Substitutions in an antibody Fv modelled against a Nitrosopumilus output domain-containing protein

The target was a Nitrosopumilus output domain-containing protein from unclassified Nitrososphaerota: MRDKDNLFGTLVSLAIEQTLIDFNPAVLDKVATRLYEKYQCKIEDCYRHPDYLSDVLKHLFGNSYNSILASIRAKLDEFSYQEPISKFLGDLEK

The starting Fv, numbered sequentially along each chain, was: VH: QVQLVESGPALVKPTQTLTLTCSFSGFSLDTSSLGISWIRQPPGKALEWLALIKREDDKHYSSSLKTRLTISKDTSKSQVVLTMTNMDPVDTATYYCARRYTSLLSKSVLFYLWGRGTLVTVSS VL: QPVLTQPPSASGTPGQRVTISCSGSSSNIGSYGVSWYQQVPGTAPKLLIYGNNKRPSGVPDRFSGSKSATSASLAISGLQSEDEADYYCAASDGSSLYVVVFGGGTKLTVL

Predicted starting complex, target first:
């Protein structure tokens, strides 16, 4: 149970990081800093707090927000048959 | 702004221990895929990777130099420290700290932000 | 000797296309993504290319990268005088991503 939850959290964290790196490497530090300043949240915690991530991404990316979400979904697509991953994506996209 | 600044420059004698500090600002070390590396460059020669430190004291070293290197961090001071023992004139180089991303998904590494570098001279 | 082999020098005239090779093995370029760095003399290296062919924001699109098997290539089209610099490839080496090796560097001269 805990080991599976850590796995899904790790997968989500890696997908977020690679999405931001692919967009612009410096943006990863910017997102991580904003999450910490506003929510005391680390990127690895965003699996449990998709609402924090959504808020920070909307603030920083504006019109590009949907493209960032699509990229995160694409990186997690092969794992989306797992309920925790599909739930995370659904909650992130609200 | 994200910044990295190396201490120095330094002049050391052969056999002495070198200690370099990388002061960083504008980011946290709380992301497991990110870290800080040290890389050196002897005058007129190629870059050589030395060490990596990540969150939770995950540390990795160059195979050829690992018996002489120690990397550590103090997150409360926003600093990373490199120690290199038994310095020799061939260790004369510019030493850089760099912000590093290690991607497990794409199996790649990139150094996307570098300090200005600091000259270390080893001379009697 | 550097684990990744680059030609020690390259040259071209303004407007031309130049390629710089980086030869490795299955333990590095064959297994891991390649990054490229530009170093203008007297300055720190700057990231040009990562993940074989991705270009960070602020790097002109005349820089491109590719990889085939155990070799990588940096291409510079529309060569300009400010491209005169040293160029280094890098990749992880061995059984994990953590240890990194650099190429020996290529000094590019713009004639």
């Amino acid at each position: 149970m805990r080991d599976k939850d850590n796995l899904f959290g790790t997968l989500v964290s890696l997908a977020i990081e690679q999405t931001l790196i692919d967009f612009n490497p410096a943006v990863l530090d910017k997102v991580a800093t904003r999450l910490y300043e506003k929510y005391q949240c680390k990127i690895e915690d965003c699996y449990r707090h998709p609402d924090y991530l959504s808020d920070v991404l909307k603030h920083l990316f504006g019109n590009s927000y949907n493209s960032i979400l699509a990229s995160i979904r694409a990186k997690l697509d092969e794992f989306s048959y797992q309920e925790p991953i599909s739930k995370f994506l659904g909650d992130l996209e609200k | 702004q994200v910044q990295l600044v190396e201490s120095g420059p330094a002049l050391v004698k052969p056999t002495q221990t070198l200690t370099l500090t990388c002061s960083f600002s504008g980011f946290s070390l709380d992301t497991s895929s990110l870290g800080i590396s040290w890389i050196r460059q002897p005058p007129g020669k190629a870059l050589e990777w030395l060490a990596l430190i990540k969150r939770e004291d995950d540390k990795h070293y160059s195979s050829s130099l690992k018996t002489r290197l120690t990397i550590s961090k103090d997150t409360s001071k926003s600093q990373v420290v490199l120690t290199m023992t038994n310095m020799d004139p061939v260790d004369t180089a510019t030493y850089y700290c760099a912000r590093r991303y290690t991607s497990l998904l794409s199996k790649s590494v990139l150094f996307y932000l570098w300090g200005r570098g600091t000259l270390v001279t080893v001379s009697s | 000797q550097p684990v990744l082999t680059q030609p020690p020098s390259a040259s071209g005239t303004p407007g031309q296309r130049v390629t710089i090779s980086c030869s490795g093995s299955s333990s590095n370029i064959g297994s891991y993504g390649v990054s490229w760095y530009q170093q203008v003399p007297g300055t720190a290296p700057k990231l040009l290319i990562y993940g074989n062919n991705k270009r960070p924001s602020g790097v002109p699109d005349r820089f491109s990268g590719s990889k085939s098997a155990t070799s990588a290539s940096l291409a510079i089209s529309g060569l300009q005088s400010e491209d005169e610099a040293d160029y280094y490839c890098a990749a992880s080496d061995g059984s994990s991503l953590y240890v990194v090796v650099f190429g020996g560097g290529t000094k590019l001269t713009v004639l």

The site was a mostly helical surface spanning target T10 to A32, together with I43 and E44. It combined the hydrophobic L14, I21, P25 and L28 with the acidic E17, D22, D29 and E44. All structures and outcomes were computed, and none was measured experimentally. Each trial was compared with the baseline, the best design up to that point.

In trial 1, VH R99→N/VH Y112→L/VL Y50→L likely disfavored complex formation. In CDR-H3, R99 had formed a salt bridge with target D29, while Y112 had hydrogen-bonded to D29 and rested on target P25. Framework VL Y50 had hydrogen-bonded to the backbone of target I21. The variant could not be placed reliably, and the loss could not be assigned to any one substitution.

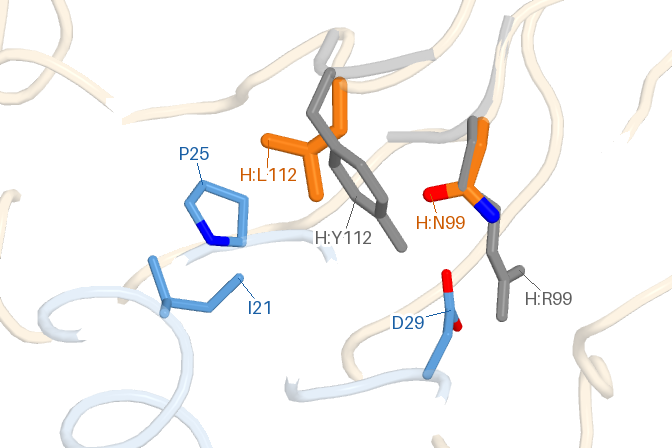
VH Y112→L and R99→N laid onto the earlier pose near target I21, P25 and D29, with old side chains gray, new ones orange and target residues blue. Dashes in these pictures mark polar contacts in a single prediction; the text follows the consensus of the predictions, so the two can differ.

In trial 2, the VH F27→Y variant was predicted to bind about as well as the baseline. This CDR-H1 residue kept its contact with target D29 and also reached A32 and Y36. The extra hydroxyl was apparently tolerated, but the wider contact brought no clear benefit.

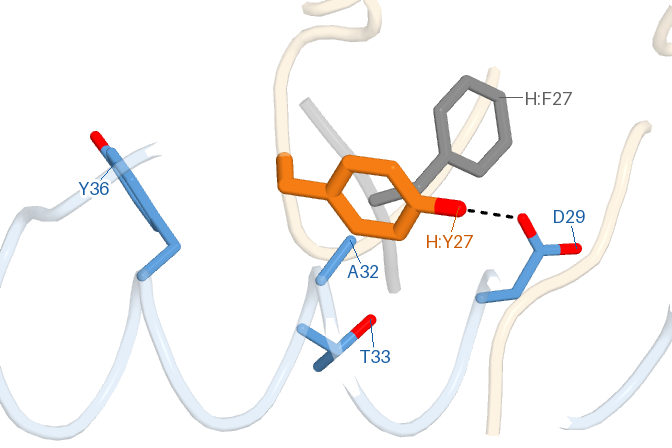
VH F27→Y with target D29, A32, T33 and Y36.

With VH D30→S in trial 3, predicted affinity was neither raised nor lowered. Both side chains only grazed target K42, suggesting that the negative charge at this CDR-H1 position contributed little.

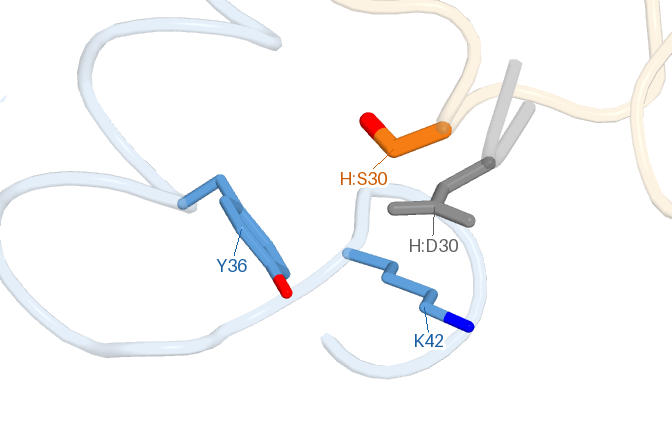
VH D30→S with target Y36 and K42.

For VH Y101→M in trial 4, affinity was expected to decrease sharply. The CDR-H3 tyrosine had lain against target E17, I21 and L28, and no dependable pose emerged without it. A flexible methionine probably could not replace the broad, rigid ring across this largely hydrophobic patch.

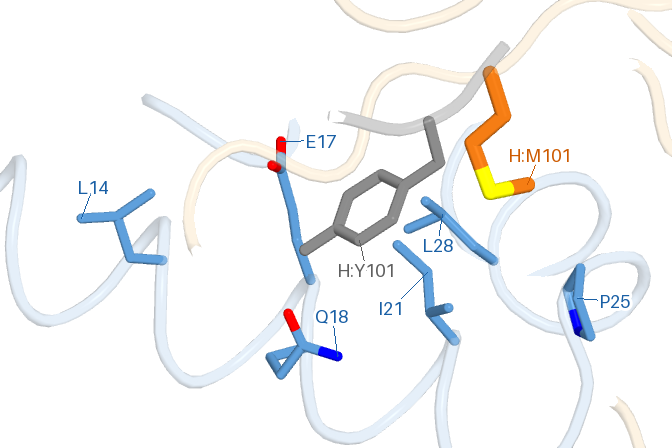
VH Y101→M with target L14, E17, Q18, I21, P25 and L28.

The predicted effect of VL Y50→K in trial 5 was weaker binding. The tyrosine's hydrogen bond to the target I21 backbone gave way to an uncertain placement of the Fv. Although lysine might have complemented nearby target D22, the ring and its well-positioned hydroxyl seemed to matter more than charge.

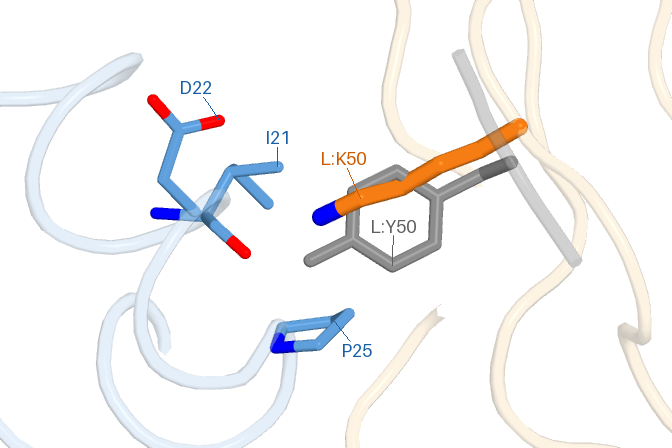
VL Y50→K with target I21, D22 and P25.

In trial 6, the predicted result of VH D30→Y/S33→L/Y112→F was much poorer binding. D30 had been peripheral, but S33 in CDR-H1 had hydrogen-bonded to target E17, and Y112 to target D29. Leucine and phenylalanine lack the necessary hydroxyls. With no reliable pose, the effects of lost hydrogen bonds and added bulk could not be separated.

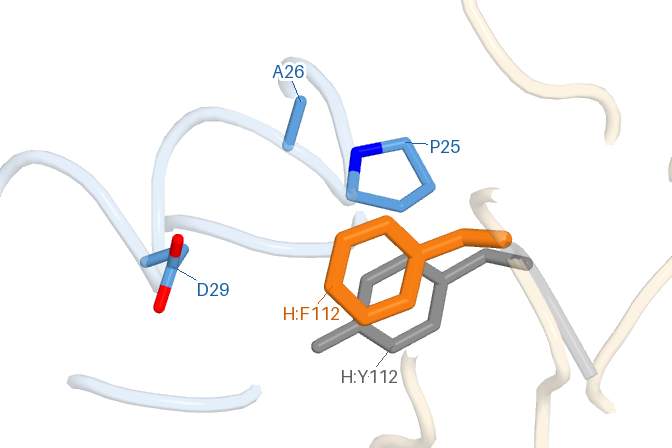
VH Y112→F with target P25, A26 and D29.

In trial 7, VH Y112→H likely left complex formation about unaffected. Histidine lay against target P25 and A26 without the hydrogen bond to D29. The pose shifted: VH S33 gained a hydrogen bond to target Q18, while VH F27 and L34 lost contact with target D29 and L28, respectively. The tyrosine's hydrogen bond thus appeared dispensable, at least when other contacts could adjust.

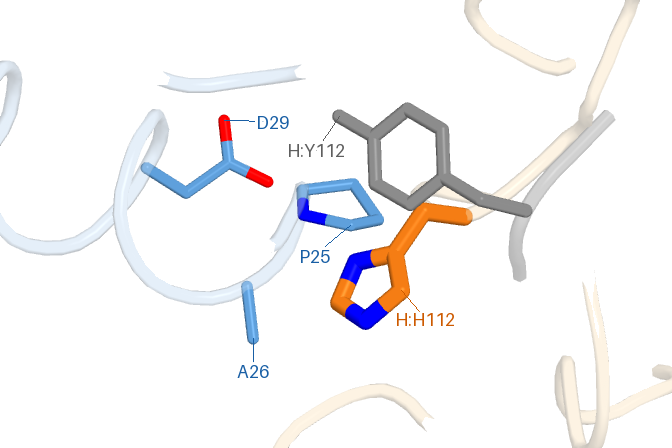
VH Y112→H with target P25, A26 and D29.

In trial 8, the VH D30→N variant was modelled as a roughly equally effective binder. Asparagine brushed target Y36 as well as K42, again pointing to a peripheral position that tolerated small polar residues. The starting design remained the baseline.

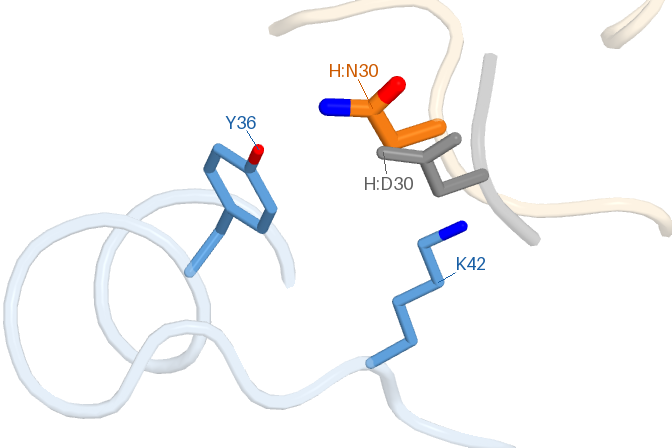
VH D30→N with target Y36 and K42.

With VH K54→E in trial 9, predicted affinity was raised. Neither residue at this CDR-H2 position touched the target consistently, although VH L105 gained contact with target Q18 and VH Y112 with target A26. The effect was presumably indirect, and the contacts did not reveal its cause. This variant became the baseline.

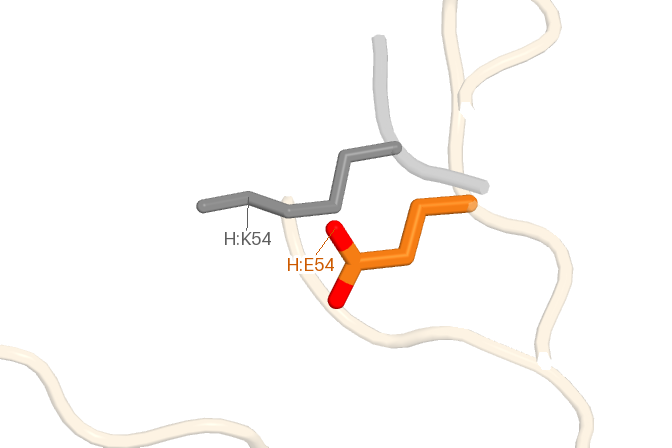
VH K54→E, with no target residue close enough to be drawn.

For VH F27→S/R99→K in trial 10, affinity was expected to fall steeply. F27 had only skimmed target D29 and T33 in this baseline, whereas R99 formed the salt bridge to D29. The variant had no trustworthy pose. Lysine kept the charge but may have lacked arginine's reach and hydrogen-bonding geometry; removing the ring at position 27 may also have contributed.

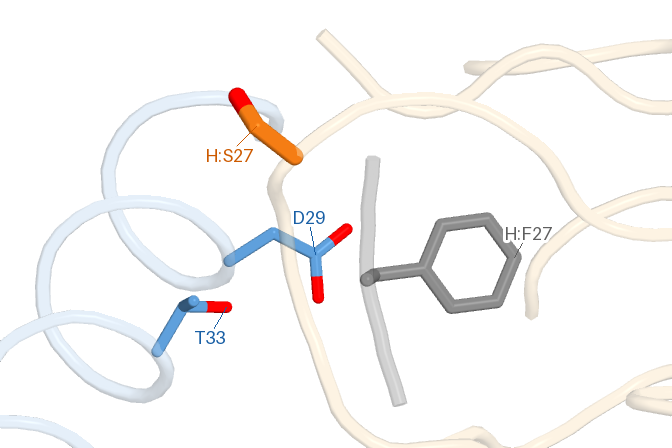
VH F27→S laid onto the earlier pose near target D29 and T33.

The predicted effect of VH S32→R/L113→D in trial 11 was stronger binding. In CDR-H1, S32 had lightly touched target D29 and A32. In a shifted pose, R32 instead lay against target T10, hydrogen-bonded to it, and made a backbone hydrogen bond with target E17. VH D30 gained a salt bridge to target K42, while VH L34 lost target L28. In CDR-H3, L113 had made no steady contact, and D113 sat near the like-charged target D29. The new CDR-H1 contacts may have outweighed that repulsion, but neither substitution was tested alone. Both were carried forward.

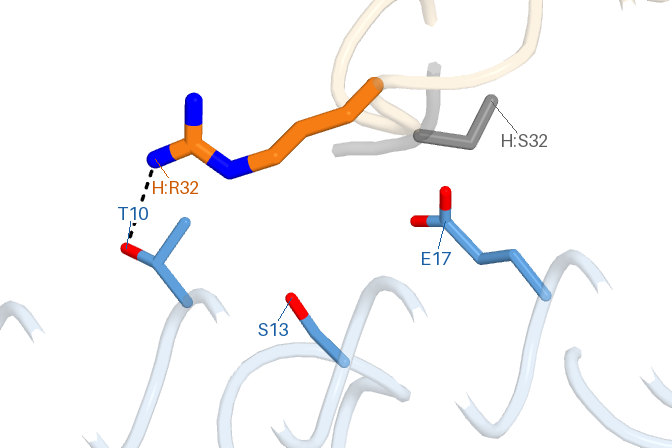
VH S32→R with target T10, S13 and E17, the old binder laid onto the new pose.

In trial 12, the predicted result of VH S33→T/VH R99→N/VL S57→I was far poorer binding. S33 had hydrogen-bonded to target E17 and Q18, R99 had paired with target D29, and S57 in CDR-L2 had hydrogen-bonded to target N24. Threonine added a branch, asparagine removed a charge and isoleucine removed a hydroxyl. Any of these could have accounted for the lack of a credible pose.

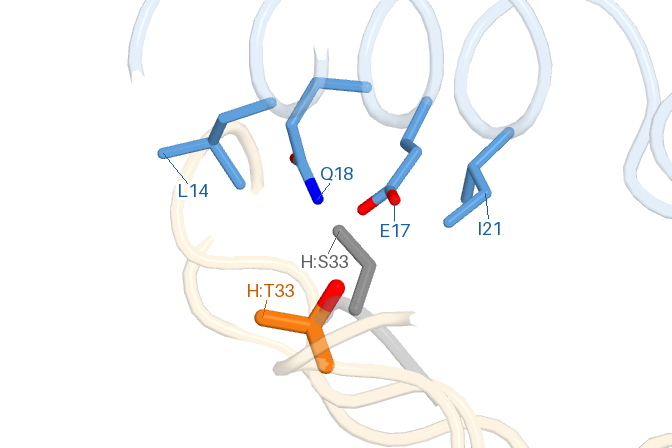
VH S33→T laid onto the earlier pose near target L14, E17, Q18 and I21.

In trial 13, VH F27→I likely favored complex formation. Phenylalanine had made marginal contact with target D29, whereas isoleucine settled against target L28 and A32. VH L34 and Y101 also gained contact with L28, although the VH D30 salt bridge and the VH R32 hydrogen bonds were lost. The compact, branched side chain probably allowed closer hydrophobic packing than either aromatic ring. The substitution was retained.

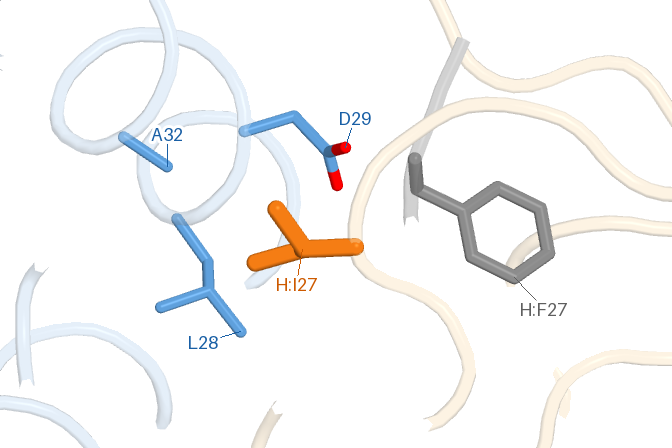
VH F27→I with target L28, D29 and A32.

In trial 14, the VH T31→L/T102→I/S103→Q variant was predicted to be a stronger binder. In CDR-H1, T31 had touched target E17, and leucine extended to L28 and I43 as well. In CDR-H3, I102 preserved the backbone hydrogen bond with target Q18, while Q103 kept the hydrogen bond to target D22 and added contact with I21. Greater nonpolar burial with polar bonds intact plausibly explained the gain, though individual contributions were unresolved. This variant became the baseline.

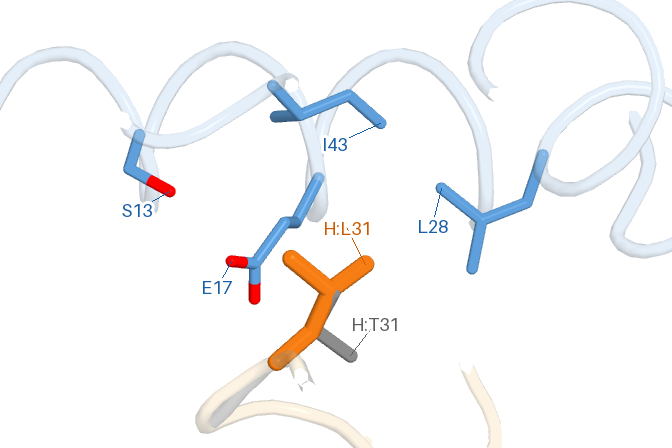
VH T31→L with target S13, E17, L28 and I43.

With VH S33→H in trial 15, predicted affinity was greatly lowered. Serine had fitted against target E17 and hydrogen-bonded to E17 and Q18, but histidine only grazed L14 and E17. VH I27 also lost contact with target L28 and D29. The ring was probably too large for the space and displaced CDR-H1.

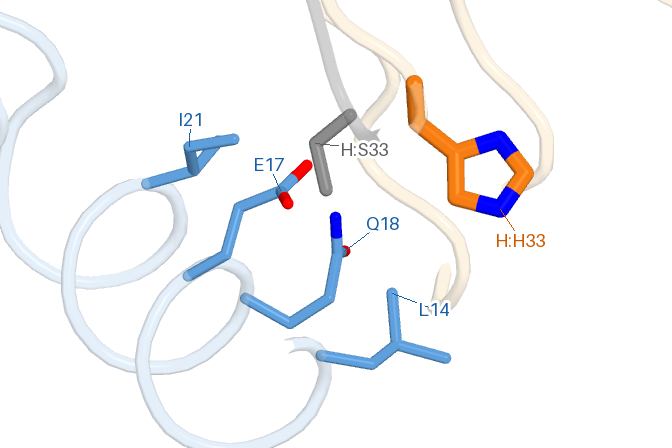
VH S33→H with target L14, E17, Q18 and I21.

The best design came from trial 14 and carried VH F27→I/T31→L/S32→R/K54→E/T102→I/S103→Q/L113→D, with VL unchanged. It had a confidently modelled interface and was predicted to bind far better than the starting Fv: VH: QVQLVESGPALVKPTQTLTLTCSFSGISLDLRSLGISWIRQPPGKALEWLALIEREDDKHYSSSLKTRLTISKDTSKSQVVLTMTNMDPVDTATYYCARRYIQLLSKSVLFYDWGRGTLVTVSS VL: QPVLTQPPSASGTPGQRVTISCSGSSSNIGSYGVSWYQQVPGTAPKLLIYGNNKRPSGVPDRFSGSKSATSASLAISGLQSEDEADYYCAASDGSSLYVVVFGGGTKLTVL

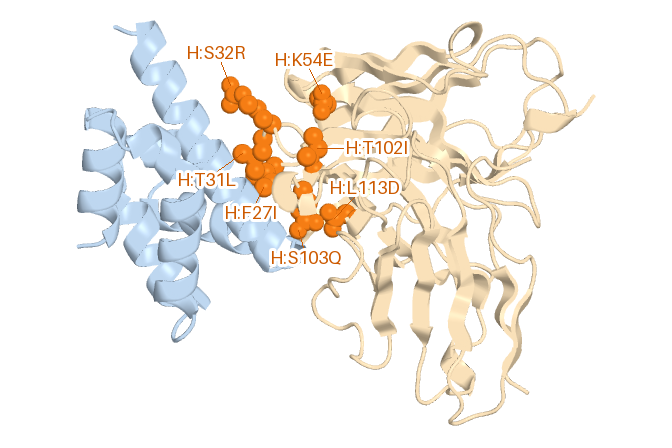
The whole final complex, with the target pale blue, the binder pale orange and side chains that differ from the start shown as orange spheres.

Overall, the predictions favored hydrophobic coverage around target L28, using isoleucine at VH 27, leucines at VH 31 and 34, and tyrosine at VH 101, which also covered target I21 and P25. They favored polar partners around this patch: a small serine at VH 33 for target E17 and Q18, a hydrogen-bonding side chain at VH 103 for target D22, and tyrosine at VL 50 for the target backbone. Arginines at VH 99 and 55 paired with target D29 and E44, although R99 was only replaced in combination and R55 was never varied. Glutamate was preferred to lysine at VH 54, and R32 with D113 was favored as a pair. VH 30 tolerated small polar residues, and VH 112 accepted tyrosine or histidine against target P25. The predictions argued against bulk at VH 33, methionine at VH 101, lysine at VL 50 and, less certainly, any replacement of VH R99.